Student: The target is an eL8/eL30/eS12/Gadd45 domain-containing ribosomal protein from Apansporoblastina: MAKKITKQTGISTQLPLAMRTGKFAAGFKRTLLNIIKNKAQCVIVAANIPEDMRRLLEYYCVLSNNTPMKFYEGSNNELSVLAGLKFRTSVISILDQGEADLIGQAE

The starting nanobody, numbered sequentially, is: DVQLQASGGGSVQAGGSLRLSCVASQNISDLDLMGWYRQVPGSQRERVALIVIDNKIYAGSVEGRFTISRDNAKNSIYLQMNNLKPEDSAVYYCRAWLDRDYWGQGTQVTVSS

Folding the sequences together gives this model.
């Protein structure tokens, strides 16, 4: 059975809405800080993030009461375009999803 | 763009020490990941030691013998390699990540028994 667009669209559909209606912080360092402070509702990660950076994010997400991580299938370039950012980022922390539904979606 | 210049390689006998240096063209406090990898011909490049933000990560084979450090004032990172073994012989590359991978040129380390 061919896969439907929904395999790709949880983040593709919801992240732009979260960026418009919610609160976020982009960037690896800012996101780590938000995770440690338990401010992140979830964390969006690009596919091309270095493995050691991803592992560190995973570690702190577990320590911060299992903060959800959502893996976007595209690169940091594609993630940044999707999010409407003027700069390249590998990671976006969502502090308030607003009208979006990013929390609880598995990737 | 980030430019990386690696130096400090050479030949030493087993048990000896070397210190590698890597100078970055940008403030290293802005980099998310920096450190050292090594490669022998026919093998994949392997992690040796990294700094990710303020967390230091070592390959198990070098832990206790190698120390990674940084000097923000000189935009430099270092790899102090003590108690060197023949299996540490490789080309050592410095790496940085900000918005993409940046690699320095390799510096050869040769450890003779």
């Amino acid at each position: 059975m061919a896969k439907k667009i929904t395999k790709q669209t949880g983040i593709s559909t919801q992240l732009p809405l979260a960026m418009r209606t919610g609160k976020f912080a982009a960037g690896f360092k800012r996101t780590l800080l938000n995770i440690i402070k338990n401010k992140a509702q979830c964390v969006i990660v690009a596919a091309n993030i270095p493995e050691d950076m991803r592992r560190l994010l995973e570690y702190y997400c577990v320590l911060s009461n299992n903060t959800p991580m959502k893996f976007y299938e595209g690169s940091n370039n594609e993630l940044s375009v999707l999010a409407g950012l003027k700069f390249r980022t590998s990671v976006i922390s969502i502090l308030d999803q607003g009208e979006a539904d990013l929390i609880g979606q598995a990737e | 763009d980030v430019q990386l210049q690696a130096s400090g390689g050479g030949s030493v006998q087993a048990g000896g020490s070397l210190r590698l240096s890597c100078v970055a063209s940008q403030n290293i406090s802005d980099l998310d990941l920096m450190g050292w990898y090594r490669q022998v011909p026919g093998s994949q490049r392997e992690r040796v030691a990294l700094i990710v933000i303020d967390n230091k990560i070592y390959a198990g084979s070098v832990e206790g013998r190698f120390t990674i450090s940084r000097d923000n004032a000189k935009n430099s990172i270092y790899l102090q390699m003590n108690n060197l073994k023949p299996e540490d012989s490789a080309v050592y590359y410095c790496r940085a990540w900000l918005d993409r991978d940046y690699w320095g040129q390799g510096t050869q380390v040769t450890v003779s028994s």

All the structures and binding effects we discuss are computed, not measured.

The first round makes V52F and W97F. The binder's V52 packs against the target's F28, M53 and L56, and its W97 against target N48, P50 and M53. Does the variant retain less predicted affinity than the start?

Tutor: Yes, far less, and no reliable pose emerges. Phenylalanine may crowd valine's space or cover less surface than tryptophan, but either edit could be responsible.

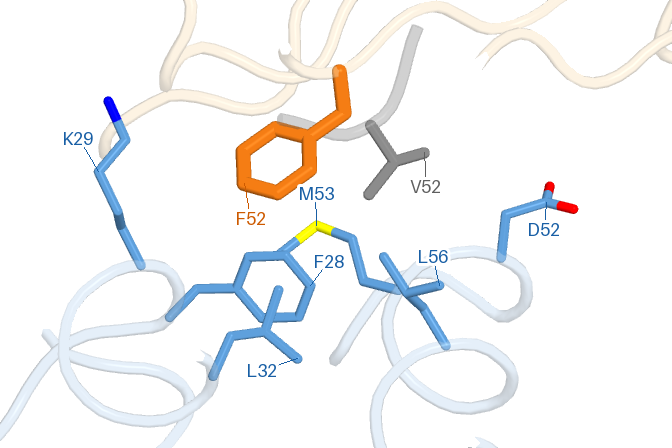
V52F laid onto the earlier pose near target F28, M53 and L56, with the old side chain gray, the new one orange and target residues blue. Each close-up shows one of several predicted models, with close polar atoms joined by dashes; the text follows the consensus of the predictions, so the two can differ.

Student: Binder I57 grazes target D52, while D99 hydrogen-bonds to target N76 through its backbone and salt-bridges target R88. If I introduce I57N and D99E, does predicted binding go down?

Tutor: No, it goes up, and both edits carry forward. N57 still only grazes target D52. E99 gives up the salt bridge but hydrogen-bonds to target N76 and S90, including S90's backbone, and packs along R88, T89 and S90. Glutamate's extra carbon probably brings those partners within reach, though neither edit is tested alone.

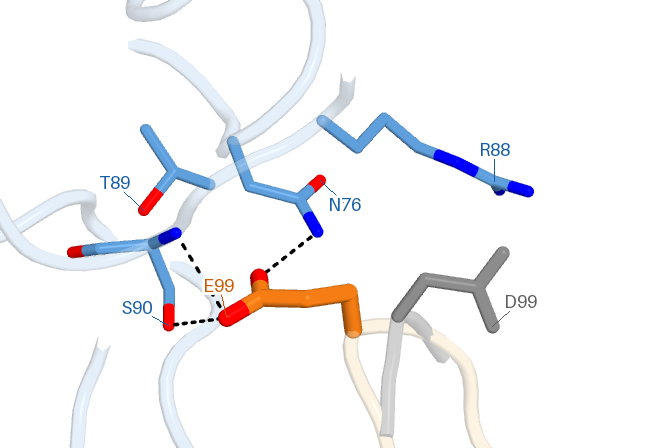
D99E beside target N76, R88, T89 and S90.

Student: Next come L31R and V52E. Binder L31 brushes target K29, and V52 sits against target F28, M53 and L56. Is the variant predicted to lose affinity?

Tutor: Yes, a great deal, and its placement becomes uncertain. Burying a charge against that greasy patch is probably costly, and arginine may repel the target's lysine.

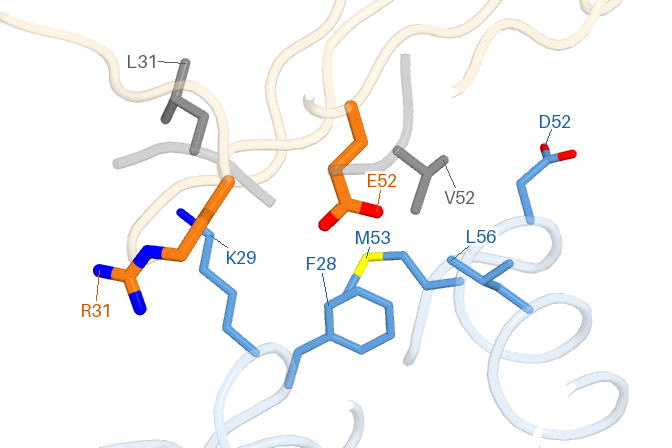
V52E and L31R laid onto the earlier pose near target F28, K29, M53 and L56.

Student: Binder N55 rests on target L56, and W97 on target P50 and M53. With N55I and W97F, is less predicted affinity retained than in the best design so far?

Tutor: Yes, far less, with no dependable pose. Two losing pairs now share W97F, which suggests the larger ring matters without proving it.

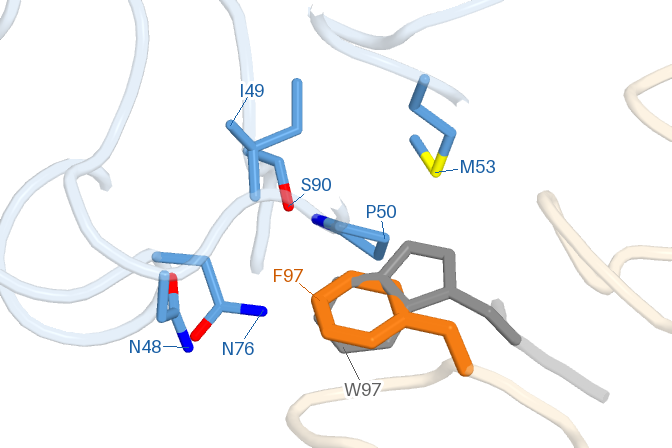
W97F near target N48, P50 and M53.

Student: Binder L31 skims target K29, and L50 packs against target D52. If I introduce L31E and L50R, does modelled binding drop?

Tutor: Yes, steeply, and no trustworthy complex forms. Both new charges look complementary to their target neighbours, so the contacts don't explain this.

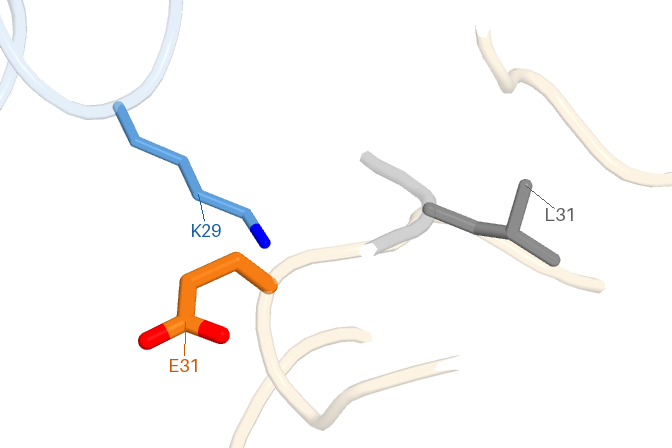
L31E laid onto the earlier pose near target K29.

Student: Do L31D and L50F, replacing those same leucines beside target K29 and D52, cost predicted affinity?

Tutor: Yes, heavily, again without a settled pose. The leucines may support the binder's own loops, but that is only an inference.

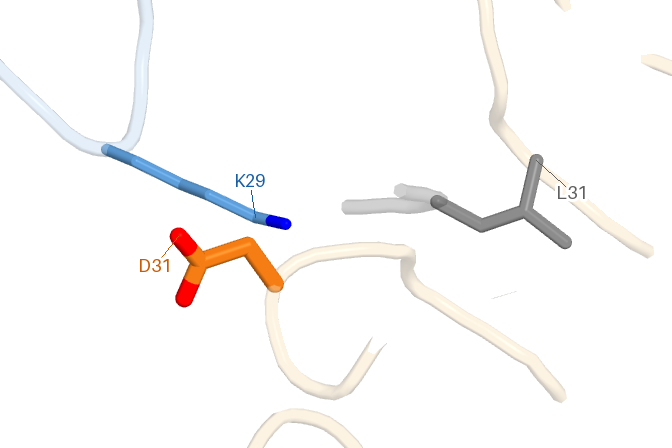
L31D laid onto the earlier pose near target K29.

Student: Binder S29 makes a backbone hydrogen bond to target K29, and D32 packs against target F28 and M53. Does the S29T, D32E variant retain less predicted affinity?

Tutor: Yes, much less. E32 keeps the packing, but T29 has no steady contact. Farther away, binder E99 loses hydrogen bonds to target N76 and the S90 backbone, so a change in CDR1 may unsettle the whole fit.

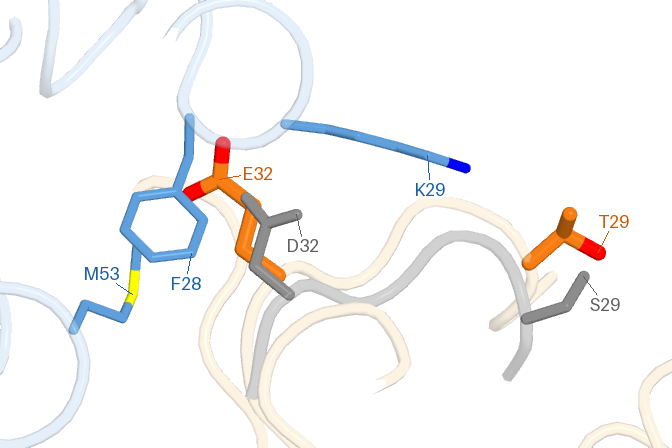
D32E and S29T near target F28, K29 and M53.

Student: Binder V52 touches target F28, M53 and L56, and E99 hydrogen-bonds to target N76 and S90. With V52F and E99K, does predicted binding go down?

Tutor: Yes, sharply, leaving no reliable pose. Lysine cannot accept hydrogen bonds as glutamate does and may repel target R88. V52F remains a suspect too.

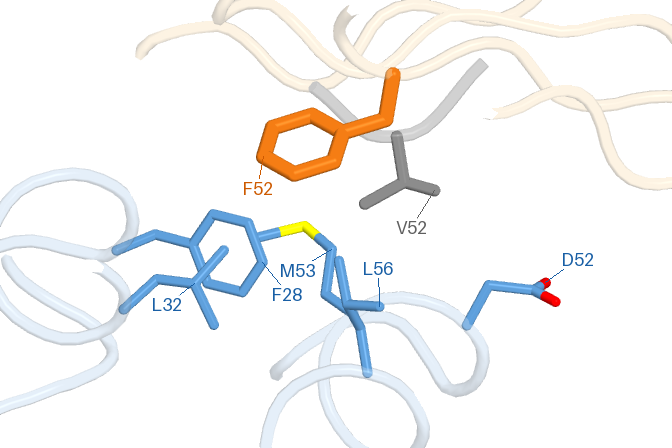
V52F laid onto the earlier pose near target F28, M53 and L56.

Student: Binder I53 packs against target F28 and K29, while R100 just reaches target R88. Do I53D and R100I lose predicted affinity?

Tutor: No, they gain it, giving a new best design so far. The pose shifts, with binder D53 against target L33 and I100 against target R88. Binder D32 gains hydrogen bonds to the backbone of target F28 and K29, and binder L33 picks up target F28, although some packing on target P50, D52 and M53 is lost. Removing a positive charge near R88 and anchoring D32 plausibly help, but I can't divide the credit between the edits.

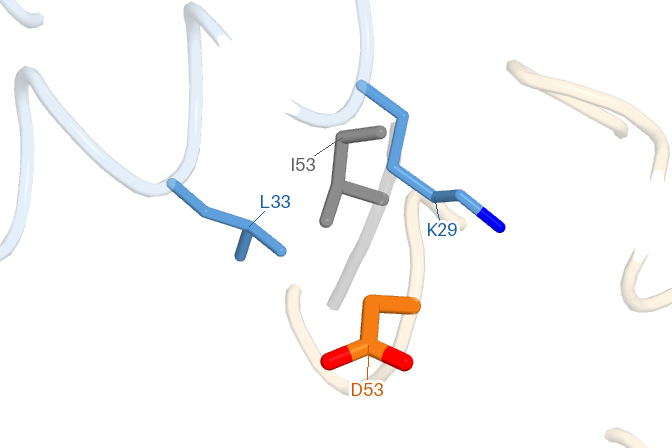
I53D near target K29 and L33, with the old binder laid onto the new pose.

Student: From that design, take D32E and I100E. Binder D32 bonds to the backbone of target F28 and K29, and I100 leans on target R88. Is less predicted affinity retained?

Tutor: Yes, less. Yet E32 keeps those bonds and adds packing on target G27, while E100 salt-bridges target R88. The contacts don't account for the decline, though an exposed salt bridge may barely repay the cost of displacing water.

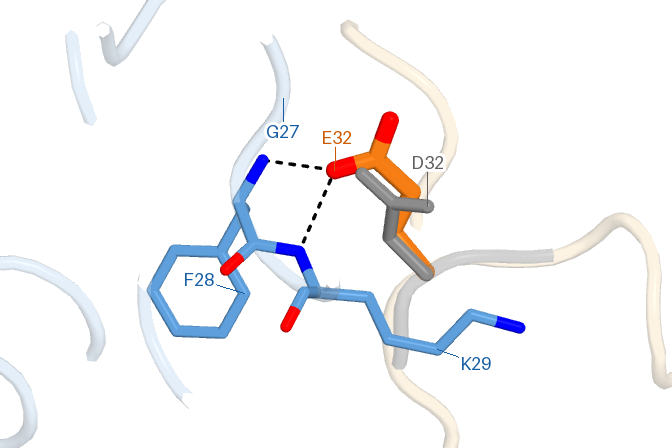
D32E beside target G27, F28 and K29.

Student: Binder D32 holds that target backbone, and R95 salt-bridges target D52. If I introduce D32L and R95W, does modelled binding fall?

Tutor: Yes, a long way, and the pose becomes uncertain. Leucine's side chain cannot hydrogen-bond and tryptophan has no charge, so two polar anchors probably disappear together.

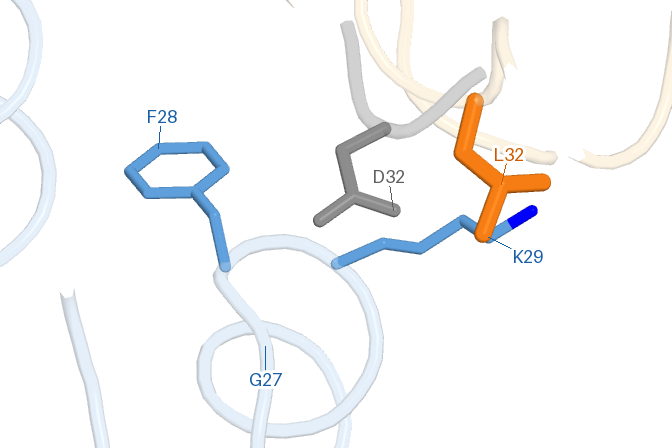
D32L laid onto the earlier pose near target G27, F28 and K29.

Student: Binder E99 bonds to target N76 and S90, while D101 grazes target P50. Is the E99N, D101Y variant expected to lose affinity?

Tutor: Yes, a lot, with no convincing placement. Asparagine is shorter and neutral, so it may miss glutamate's partners. The bulky tyrosine could also interfere.

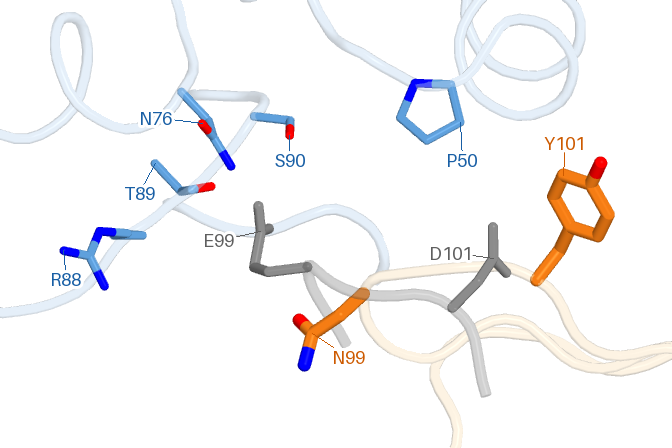
E99N and D101Y near target P50, N76, R88, T89 and S90.

Student: Binder N55 now touches target I36, and W97 spans target F28, P50, M53 and S90. Do N55L and W97Y leave less predicted affinity?

Tutor: Yes, far less. L55 adds packing on target L32 and Y60, and Y97 hydrogen-bonds to target S90. But Y97 misses target F28, and binder D32 and E99 each lose a hydrogen bond. The new contacts apparently cannot make up for weakened central ones.

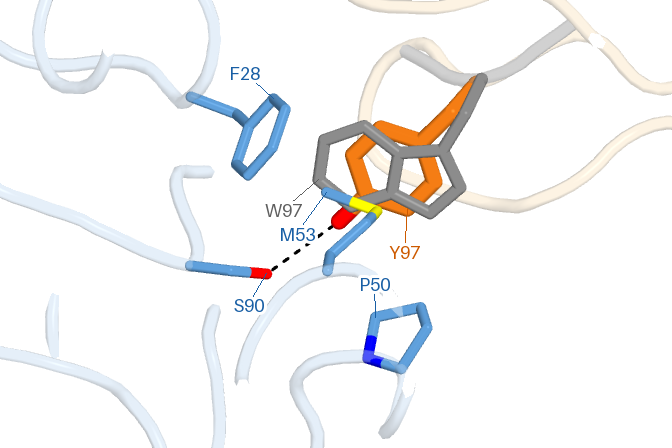
W97Y beside target F28, P50, M53 and S90.

Student: Binder L31 brushes target K29, and D32 bonds to the backbone of target F28 and K29. With L31F and D32T, does predicted binding go down?

Tutor: Yes, severely, and no pose is dependable. Threonine may be a poor substitute for a carboxylate facing backbone amides, though the larger ring at 31 could contribute.

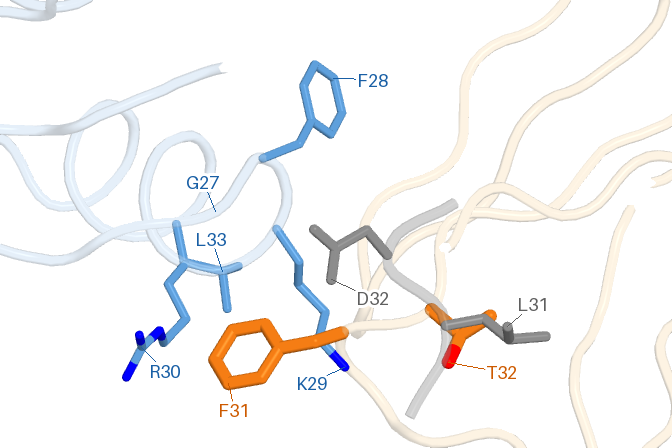
D32T and L31F laid onto the earlier pose near target G27, F28 and K29.

Student: What about L31P and E99D, at the light touch on target K29 and the bonds to target N76 and S90? Is predicted affinity lost?

Tutor: Yes, a large amount, and the binder finds no clear position. Proline may distort CDR1, while restoring aspartate shortens the reach of binder position 99.

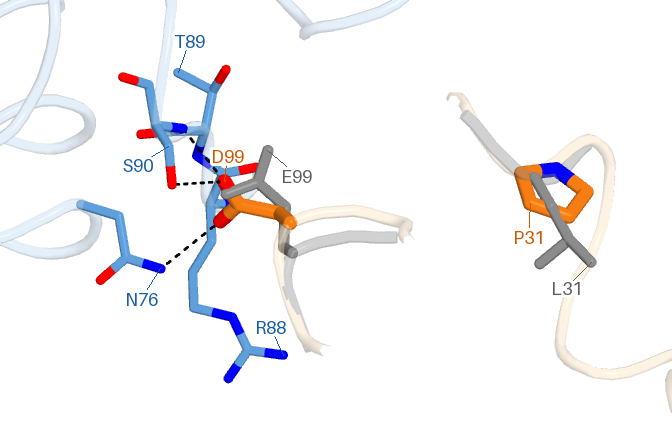
E99D and L31P, with target N76, R88, T89 and S90 drawn.

Student: Binder D32 grips the backbone of target F28 and K29, and E99 engages target N76 and R88 through S90. Does the D32E, E99Q variant retain less predicted affinity?

Tutor: Yes, much less. E32 keeps its bonds, but Q99 merely grazes target R88, and binder L33 and W97 lose packing. Glutamine matches glutamate's length, so charge probably matters too, although D32E may share the blame.

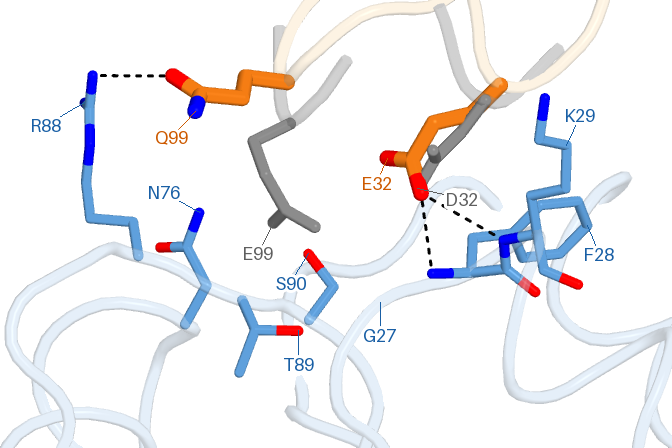
D32E and E99Q near target F28, K29, N76, R88 and S90.

Student: Binder S29's backbone bonds to target K29, and binder L33 packs against target F28 and M53. If I introduce S29W and L33Q, does computed binding drop?

Tutor: Yes, greatly, with no credible pose. Glutamine likely suits that nonpolar patch poorly, and tryptophan may not fit in serine's place.

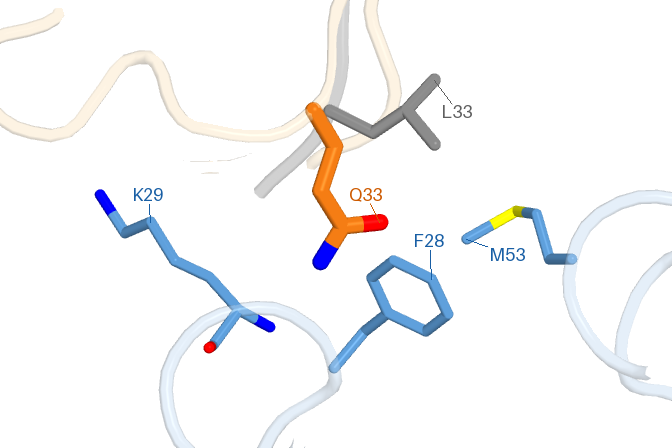
L33Q laid onto the earlier pose near target F28, K29 and M53.

Student: Binder D32 bonds to the backbone of target F28 and K29, and L50 skims target L56. Do D32Y and L50I cost predicted affinity?

Tutor: Yes, heavily. I50 packs against target L56 and binder D53 salt-bridges target K29, but Y32 makes no lasting contact and binder I100 leaves target R88. Losing the backbone anchor probably outweighs the gains.

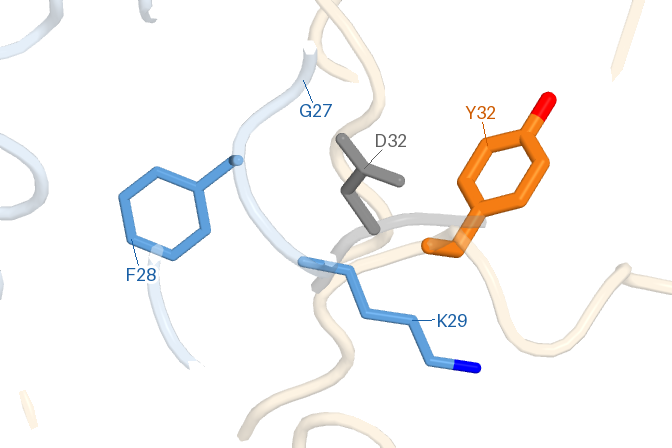
D32Y near target G27, F28 and K29.

Student: Binder W97 covers target F28, P50, M53 and S90, and E99 bonds to target N76 and S90. With W97F and E99D, is less predicted affinity retained?

Tutor: Yes, far less. F97 touches only target M53, and D99 has just a salt bridge to target R88. Both smaller side chains seem unable to span their sites.

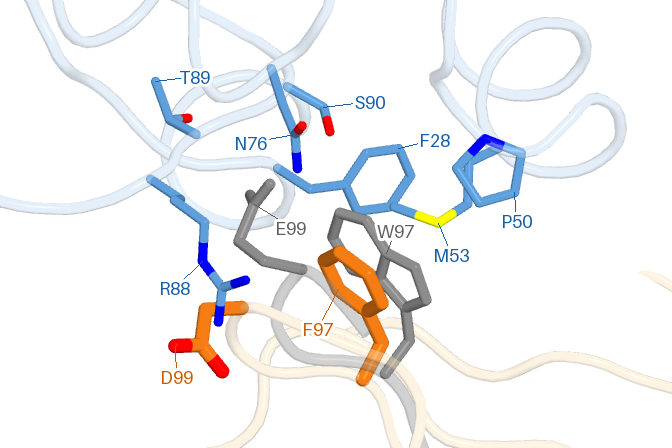
E99D and W97F near target F28, P50, M53, N76, R88 and S90.

Student: Which design is best overall?

Tutor: The one carrying I53D, I57N, D99E and R100I. It has a confidently modelled interface and is predicted to bind far better than the start: DVQLQASGGGSVQAGGSLRLSCVASQNISDLDLMGWYRQVPGSQRERVALIVDDNKNYAGSVEGRFTISRDNAKNSIYLQMNNLKPEDSAVYYCRAWLEIDYWGQGTQVTVSS

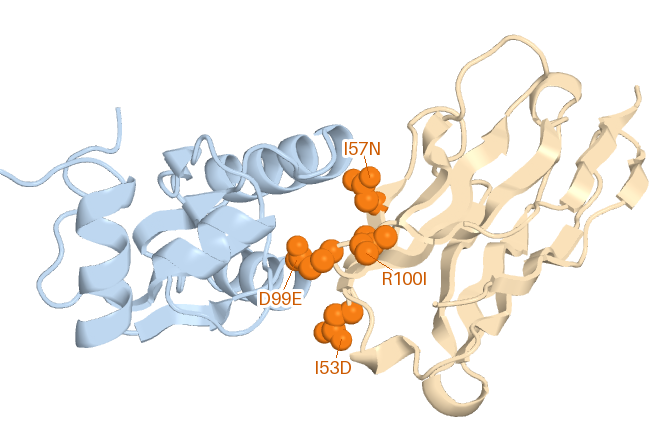
The final complex, with the target pale blue, the binder pale orange and the changed side chains as orange spheres.

Student: So what does this target want from a binder?

Tutor: The predictions favor a nonpolar center with polar anchors around it. Binder W97 and L33 supply a broad ring and a greasy side chain for target F28 and M53, while the compact V52 rests on target K29 and L32. Binder D32 offers a short carboxylate to the backbone of target F28 and K29, E99 a longer one to target N76 and S90, and R95 a positive charge to target D52. Beside target R88, they favor an uncharged isoleucine at binder position 100.

They disfavor smaller rings at binder position 97, bulk or charge at 52, and replacing L31, D32 or E99. Every edit came paired, so these preferences are inferences, but extra salt bridges or peripheral packing never make up for disturbed anchors in these models.